# An antibody Fv against an Acetobacteraceae carrier domain-containing protein

The target is a carrier domain-containing protein from Acetobacteraceae: MTESVSGISGMIIQKLLANPKVPRDIDGNSKIVEDLAFDSLAVMNFVMEIEDELDVSVPLDKLADIRTINDLAACLHTLKAGNA

The starting Fv, numbered sequentially along each chain: VH: EVQLLESGGGLVQPGGSLRLSCAASGFTFDDYAMSWVRQAPGKGLEWVSSIRAGNDKTYYADSVKGRFTISRDNSKNTLYLQMNSLRAEDTAVYYCAREPNSNSDDPYNNPVWGQGTTVTVSS VL: QAVLTQPASLSASPGASASLTCTLRSGLDVGAYFIYWYQQKPGSPPQYLLRYLSDSSKQQGSGVPSRFSGSKDASANAGILLISGLQSEDEADYYCMILGTSDDVFGGGTKLTVL

Backbone model:
Amino acid sequence: MTESVSGISGMIIQKLLANPKVPRDIDGNSKIVEDLAFDSLAVMNFVMEIEDELDVSVPLDKLADIRTINDLAACLHTLKAGNA
Amino acid sequence: EVQLLESGGGLVQPGGSLRLSCAASGFTFDDYAMSWVRQAPGKGLEWVSSIRAGNDKTYYADSVKGRFTISRDNSKNTLYLQMNSLRAEDTAVYYCAREPNSNSDDPYNNPVWGQGTTVTVSS
Amino acid sequence: QAVLTQPASLSASPGASASLTCTLRSGLDVGAYFIYWYQQKPGSPPQYLLRYLSDSSKQQGSGVPSRFSGSKDASANAGILLISGLQSEDEADYYCMILGTSDDVFGGGTKLTVL
Repeated sequence: MTESVSGISGMIIQKLLANPKVPRDIDGNSKIVEDLAFDSLAVMNFVMEIEDELDVSVPLDKLADIRTINDLAACLHTLKAGNA
Repeated sequence: EVQLLESGGGLVQPGGSLRLSCAASGFTFDDYAMSWVRQAPGKGLEWVSSIRAGNDKTYYADSVKGRFTISRDNSKNTLYLQMNSLRAEDTAVYYCAREPNSNSDDPYNNPVWGQGTTVTVSS
Repeated sequence: QAVLTQPASLSASPGASASLTCTLRSGLDVGAYFIYWYQQKPGSPPQYLLRYLSDSSKQQGSGVPSRFSGSKDASANAGILLISGLQSEDEADYYCMILGTSDDVFGGGTKLTVL
């Protein structure tokens, strides 16, 4: 399934493309706040949706270090491997 | 009830122009991305253009880039497609569609298609 | 190579099952995509059937019978639309679709014949 960092990035991008307010010209290097025009609430809601899909929880202190879609995917990959 | 109704199709000569309209009702039009999809006679579905909700960014198939312009008027709940420099290969039924919305699994937010309007480009 | 490939036609008997495939070209991972499915009957617009990313992220269209379901075959890099208990009214064209980063991509469609 989405067991790799690149697979998780792809899934994140697909969920973003299905958000009608997000620009479609995004990739793994897109910055979650700046390039998606997300405020703090939108970021939290989006992360919660991904957490539910992958059945993981992202610690709030790790969210502060996440800037790009690839950063989020790498964090989620690590958390998912830890749940195994 | 979510409804999309296309209009503005017709017979036009090559090089001509047409403007298609799509009247939307039964949902908060401003919140949804919209698209035009066409189907040539006896052929499959071909995406033409899309417009996002919040920032109104637009996207076009290579076959129509520079000739077609998608736009929306949220105050009138209407989507438009301005088609210039029409060619015979643009002959198709043009559908207005509400694009997927990932914010909810609610079926109310699912894709919806209009009935289509026919554009015929012929000498 | 086309981004999405569907067989042009498929035949199946009433009461049987049909498995319609939507294969992504190499370089794309089916596991990362929502696969959207649409049904189109002659003279009518397409109608949304369902979308499928995973068992935890899927959605059935309004009024679409539960005998329609989505899945994926990772080894074939393909999305699957399964129609069980085939009825004569299921005879139609079926399209898969994915959202690309700058475009919507449709498969070429499969004509399902129930005979």

All structures and outcomes here are computed predictions, untested by experiment.

Mutant 1. If VH N101S and VL G31N are applied, predicted binding stays about flat, and the starting Fv remains the working design. Serine at VH 101 rests against target P20 as asparagine does, so that contact seems not to need the amide. VL 31 gives up only a faint touch on target T2.

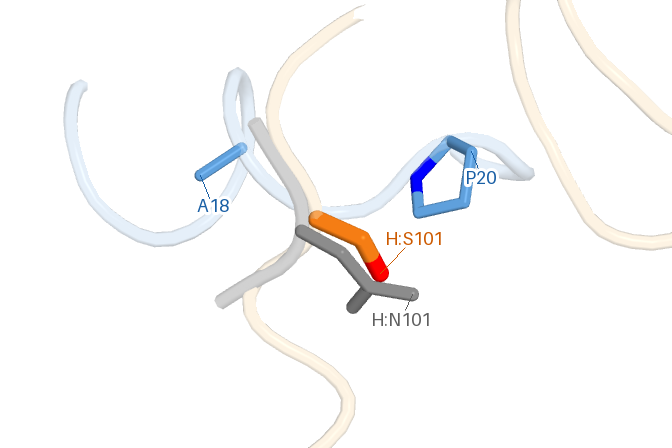
VH N101S beside target A18 and P20, with the old side chain gray, the new one orange and target residues blue. Only one of the repeated predictions is pictured each time, with dashes for its possible hydrogen bonds; the text counts only contacts that most of the models share.

Mutant 2. Under VH R52T and VL L99T, predicted affinity falls sharply, and both swaps are dropped. VH R52 hydrogen-bonds to the backbone of target L17, N19 and V22 and lies against P20 and R24. Threonine, too short to span that loop, only grazes P20 and V22. VL T99 keeps target Q14 and L17 but loses A18. The missing arginine network is the likelier cause.

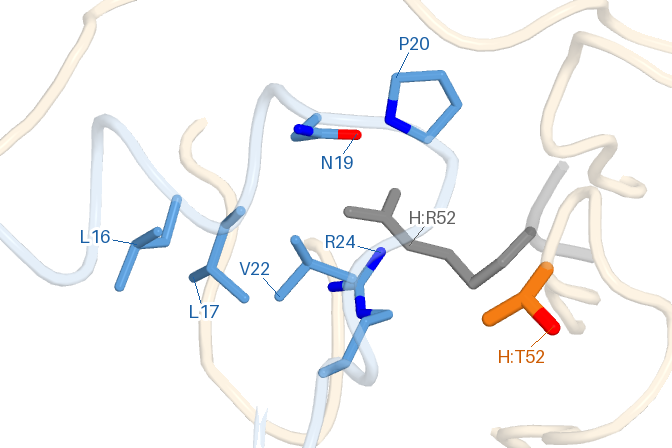
VH R52T with target L17, N19, P20, V22 and R24.

Mutant 3. Were the binder to take on VH Y59H and VL G100A, the expected result would be a loss of binding, so neither is kept. Histidine still leans on target R24 but lacks the tyrosine's hydrogen bonds to D25 and the R24 backbone. VL A100 preserves its backbone bond to target R24, which points toward the tyrosine as the costly loss.

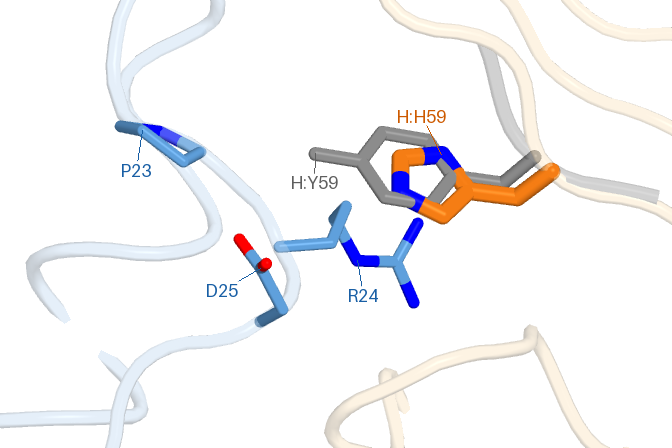
VH Y59H with target P23, R24 and D25.

Mutant 4. If VH D56G and VL G100Y are applied, predicted binding goes up, and both enter the working design. VH 56 has no lasting target contact either way, and VL 100 trades a backbone hydrogen bond to target R24 for a glancing touch. Elsewhere, VH R52 gains a bond to the target P20 backbone, VH Y59 settles against target D25 and VL L99 against R24, while VH D31 loses its salt bridge to target K21. The benefit may therefore be indirect.

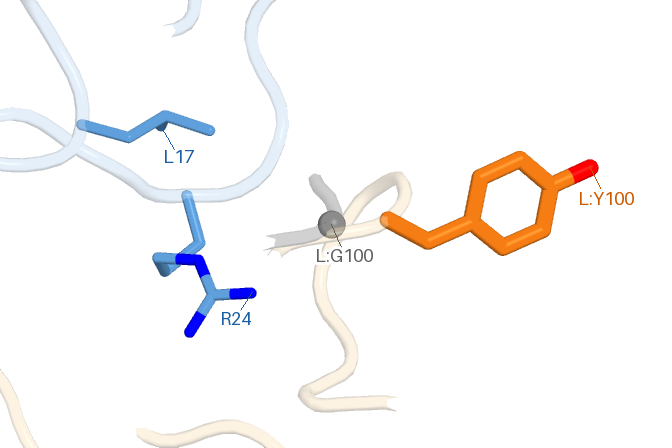
VL G100Y with target L17 and R24.

Mutant 5. Under VH E99N and VH P100L, modelled affinity hardly moves, and the working design stands. VH E99 pairs with target R24 in the starting Fv, but here neither it nor asparagine holds a stable contact. VH 100 only brushes the target as proline or leucine. VL L99 slips off target R24 at no evident cost.

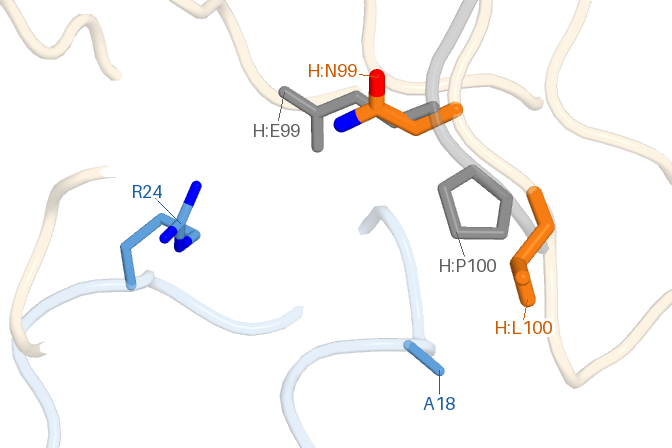
VH P100L and E99N with target A18 and R24.

Mutant 6. Were the binder to take on VH K57A and VL L99I, predicted binding would be much the same, and neither is adopted. Alanine removes a salt bridge to target D25, while isoleucine keeps target Q14 and L17 but leaves R24. That arginine gains VH S50, VH E99 and VL S102 as partners and loses VL D103. The lysine's bridge may be dispensable, or these new bonds may offset it.

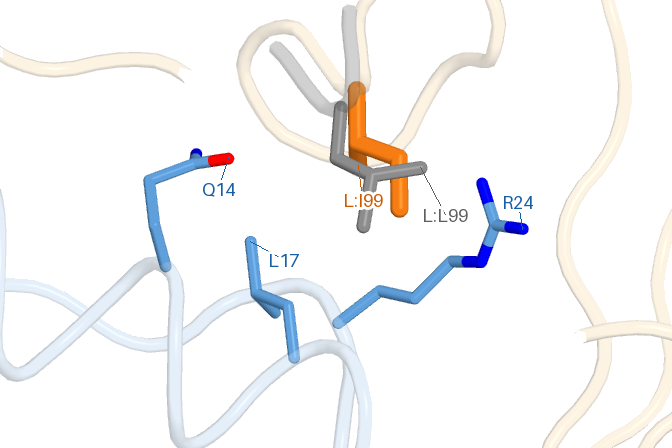
VL L99I with target Q14, L17 and R24.

Mutant 7. If VL F34L and VL S102K are applied, computed binding goes down, and both are discarded. Leucine keeps the backbone hydrogen bond to target Q14 but not the ring's packing against it. VL K102 adds a backbone bond to target R24, yet brings a positive charge near that arginine. Either swap could be responsible.

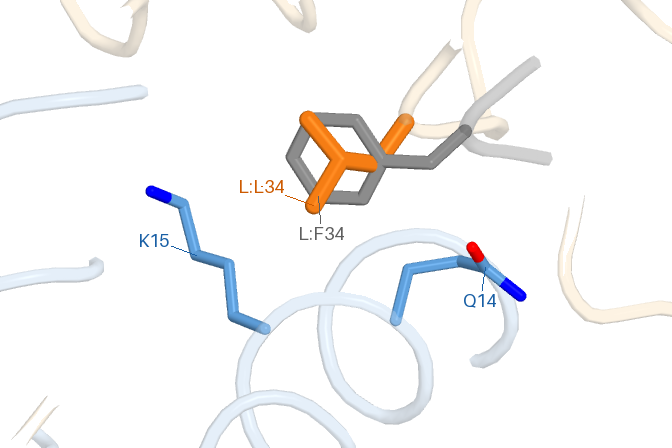
VL F34L with target Q14 and K15.

Mutant 8. Under VL S56R and VL S57D, predicted affinity moves upward, and the working design takes both. The serines each hydrogen-bond to target E53, and VL S57 also to target K15. Now VL R56 lies along target E53 and bonds to the D52 backbone, while VL D57 forms a salt bridge with target K15. Charge matching plausibly outweighs the aspartate's closeness to target E49 and E53.

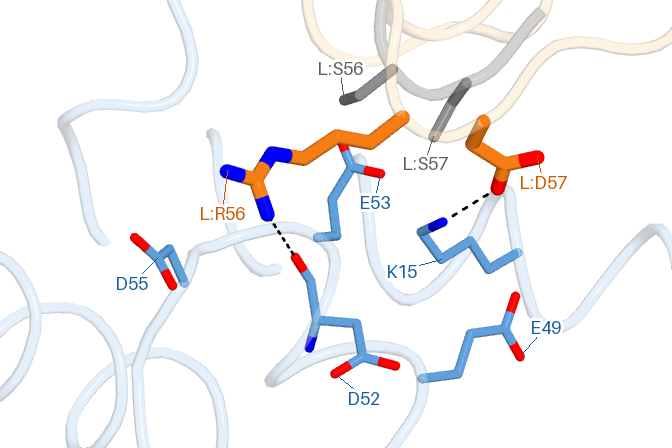
VL S56R and S57D with target K15, E49, D52 and E53.

Mutant 9. Were the binder to take on VH N101F and VL S102W, the result would be a large predicted loss of binding, so both are left behind. Phenylalanine meets target P20 as asparagine does. Tryptophan sits on target D25 instead of R24, and VL L99 also loses R24. Bulk may fit poorly around this loop, though the contacts hardly explain so steep a drop.

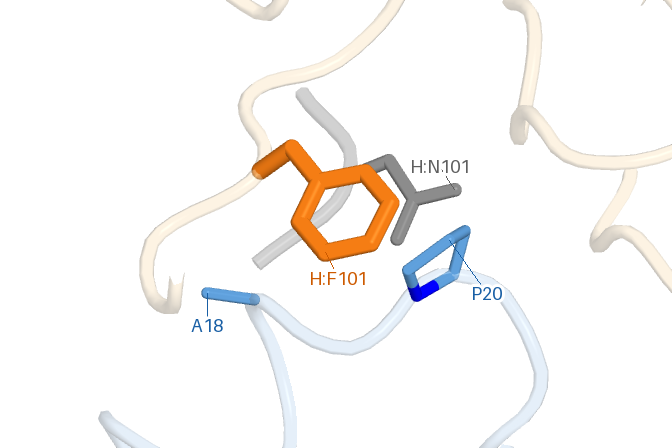
VH N101F with target A18 and P20.

Mutant 10. If VH A53E and VL D103E are applied, expected binding stays roughly level, and the working design is unchanged. VH E53 retains the backbone bond and packing with target P20 and also reaches K21, without forming a salt bridge. VL 103 loses its backbone bond to target R24, but new bonds from VH S50 and VL S102 may compensate.

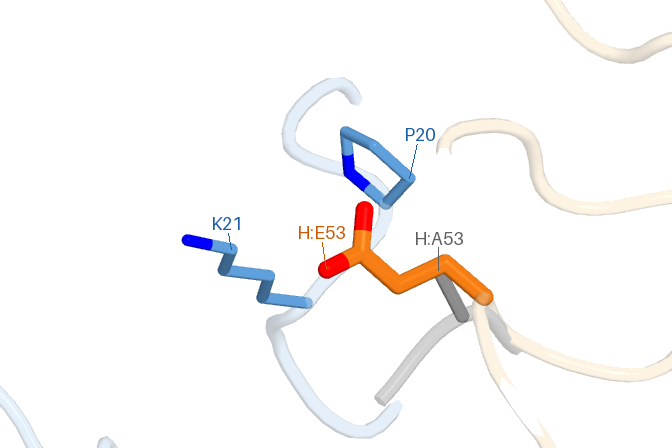
VH A53E with target P20 and K21.

Mutant 11. Under VL L53G and VL D103P, modelled affinity drops steeply, and neither swap is retained. Glycine removes the leucine's nonpolar contact with target M11 and K15. Proline loses the backbone bond to target R24, but so does glutamate in mutant 10 without evident harm. The missing leucine, or proline's constraint on the loop, is therefore more suspect.

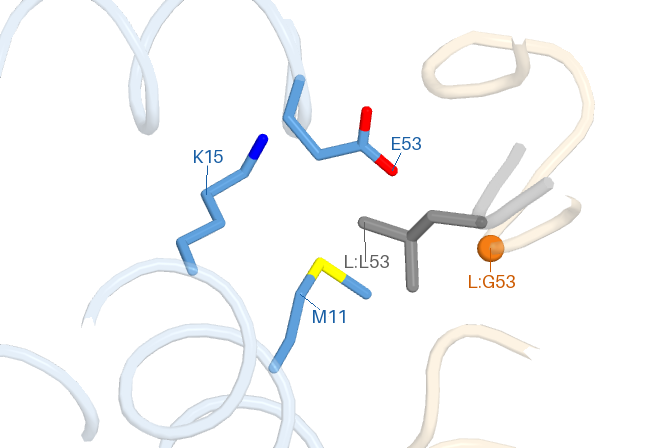
VL L53G with target M11, K15 and E53.

Mutant 12. Were the binder to take on VH N103Q and VL L99V, predicted binding would improve, and both join the working design. VH 103 exchanges a hydrogen bond to target N19 for packing against it. Valine keeps target Q14 and L17 but withdraws from R24, which now bonds to VH S50 and VL S102 in place of VL T101 and D103. A similar shift brings no gain in mutant 6, so it is at most a partial explanation.

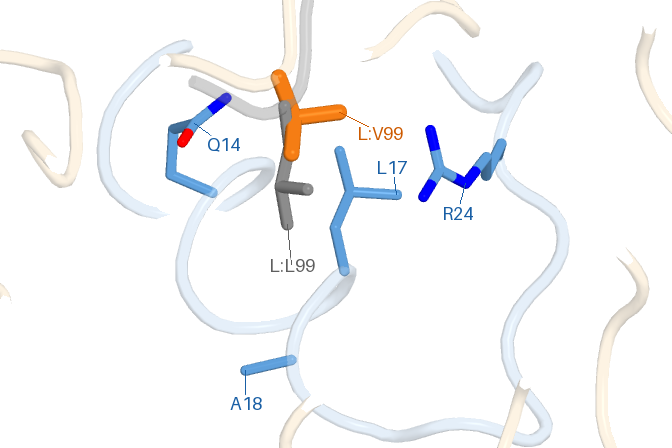
VL L99V with target Q14, L17, A18 and R24.

Mutant 13. If VH E99G and VL R56S are applied, predicted binding declines, and both are set aside. In the working design VH E99 again forms a salt bridge with target R24. Glycine removes it, and the VH S50 bond to R24 goes too. Serine at VL 56 recovers a hydrogen bond to target E53 but no longer reaches the D52 backbone. Both losses may contribute.

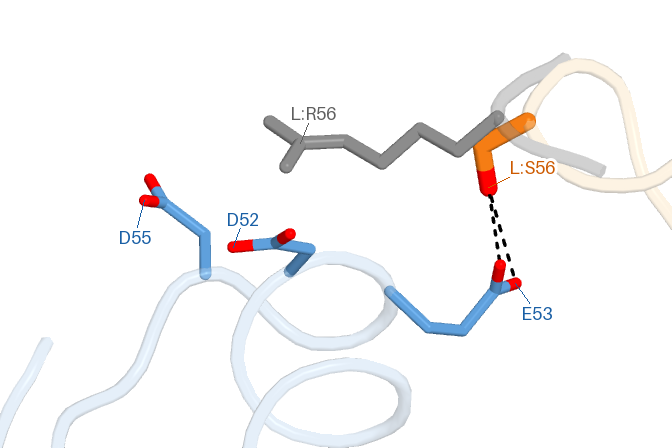
VL R56S with target D52, E53 and D55.

Mutant 14. Under VH A53G and VL V99L, computed affinity moves downward, so the working design takes neither. Glycine keeps the backbone bond to target P20 but lacks the packing that alanine and glutamate supply. Leucine returns to target R24, which loses VH S50, and VH S102 loosens its hold on target A18 and N19. Regained contacts, including the VH D31 salt bridge to target K21, apparently do not make up the difference.

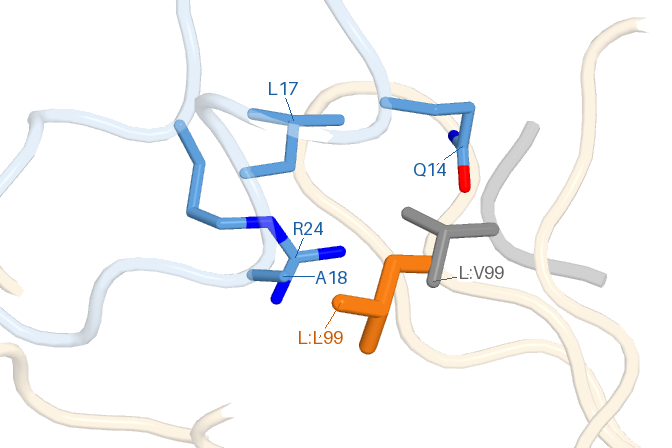
VL V99L with target Q14, L17, A18 and R24.

Mutant 15. Were the binder to take on VL D57Y and VL S102T, a large loss of binding would be expected, and both are rejected. Tyrosine rests on target E53 and relieves the crowding of negative charges, but forfeits the salt bridge to K15. Threonine keeps the serine's contacts with target R24 and adds D25. The lost bridge is the simpler explanation, although every mutant that enlarges VL S102 fares worse.

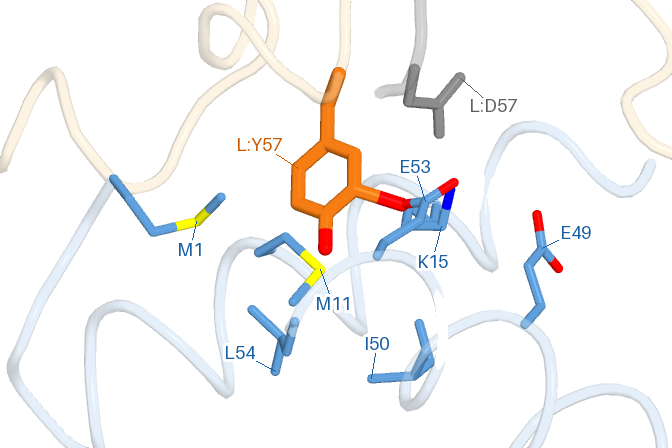
VL D57Y with target M11, K15, E49 and E53.

The best design overall is mutant 12, predicted to bind far better than the start. It carries VH D56G and N103Q with VL S56R, S57D, L99V and G100Y.

Its sequence: VH: EVQLLESGGGLVQPGGSLRLSCAASGFTFDDYAMSWVRQAPGKGLEWVSSIRAGNGKTYYADSVKGRFTISRDNSKNTLYLQMNSLRAEDTAVYYCAREPNSQSDDPYNNPVWGQGTTVTVSS VL: QAVLTQPASLSASPGASASLTCTLRSGLDVGAYFIYWYQQKPGSPPQYLLRYLSDRDKQQGSGVPSRFSGSKDASANAGILLISGLQSEDEADYYCMIVYTSDDVFGGGTKLTVL

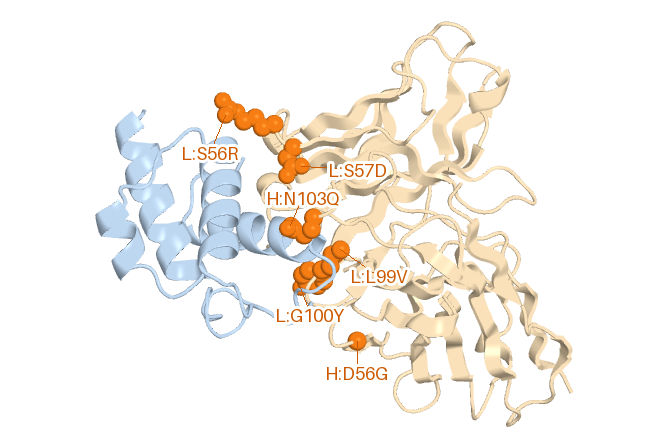
The final complex, with the target pale blue, the binder pale orange and side chains that differ from the start as orange spheres.

The predictions favor a binder that grips target residues L17 to D25, mostly a loop, along with the neighboring helices. Because the swaps come in pairs, each preference is an inference. At the loop, they favor arginine at VH 52 to bond with the target backbone, tyrosine at VH 59 for target R24 and D25, and at least a methyl group at VH 53 against target P20. Target R24 is best surrounded by acidic VH E99 and VL D104 and small, polar VH S50 and VL S102.

On the helices, the predictions favor aromatic VL F34 against target Q14, compact VL V99 against L17, and nonpolar VL L53 against M11 and K15. They also favor matched charges, with VL D57 facing target K15 and VL R56 beside target D52 and E53. They lean against shortening these anchors, enlarging VL 102, or placing an aromatic ring at VH 101 or proline at VL 103.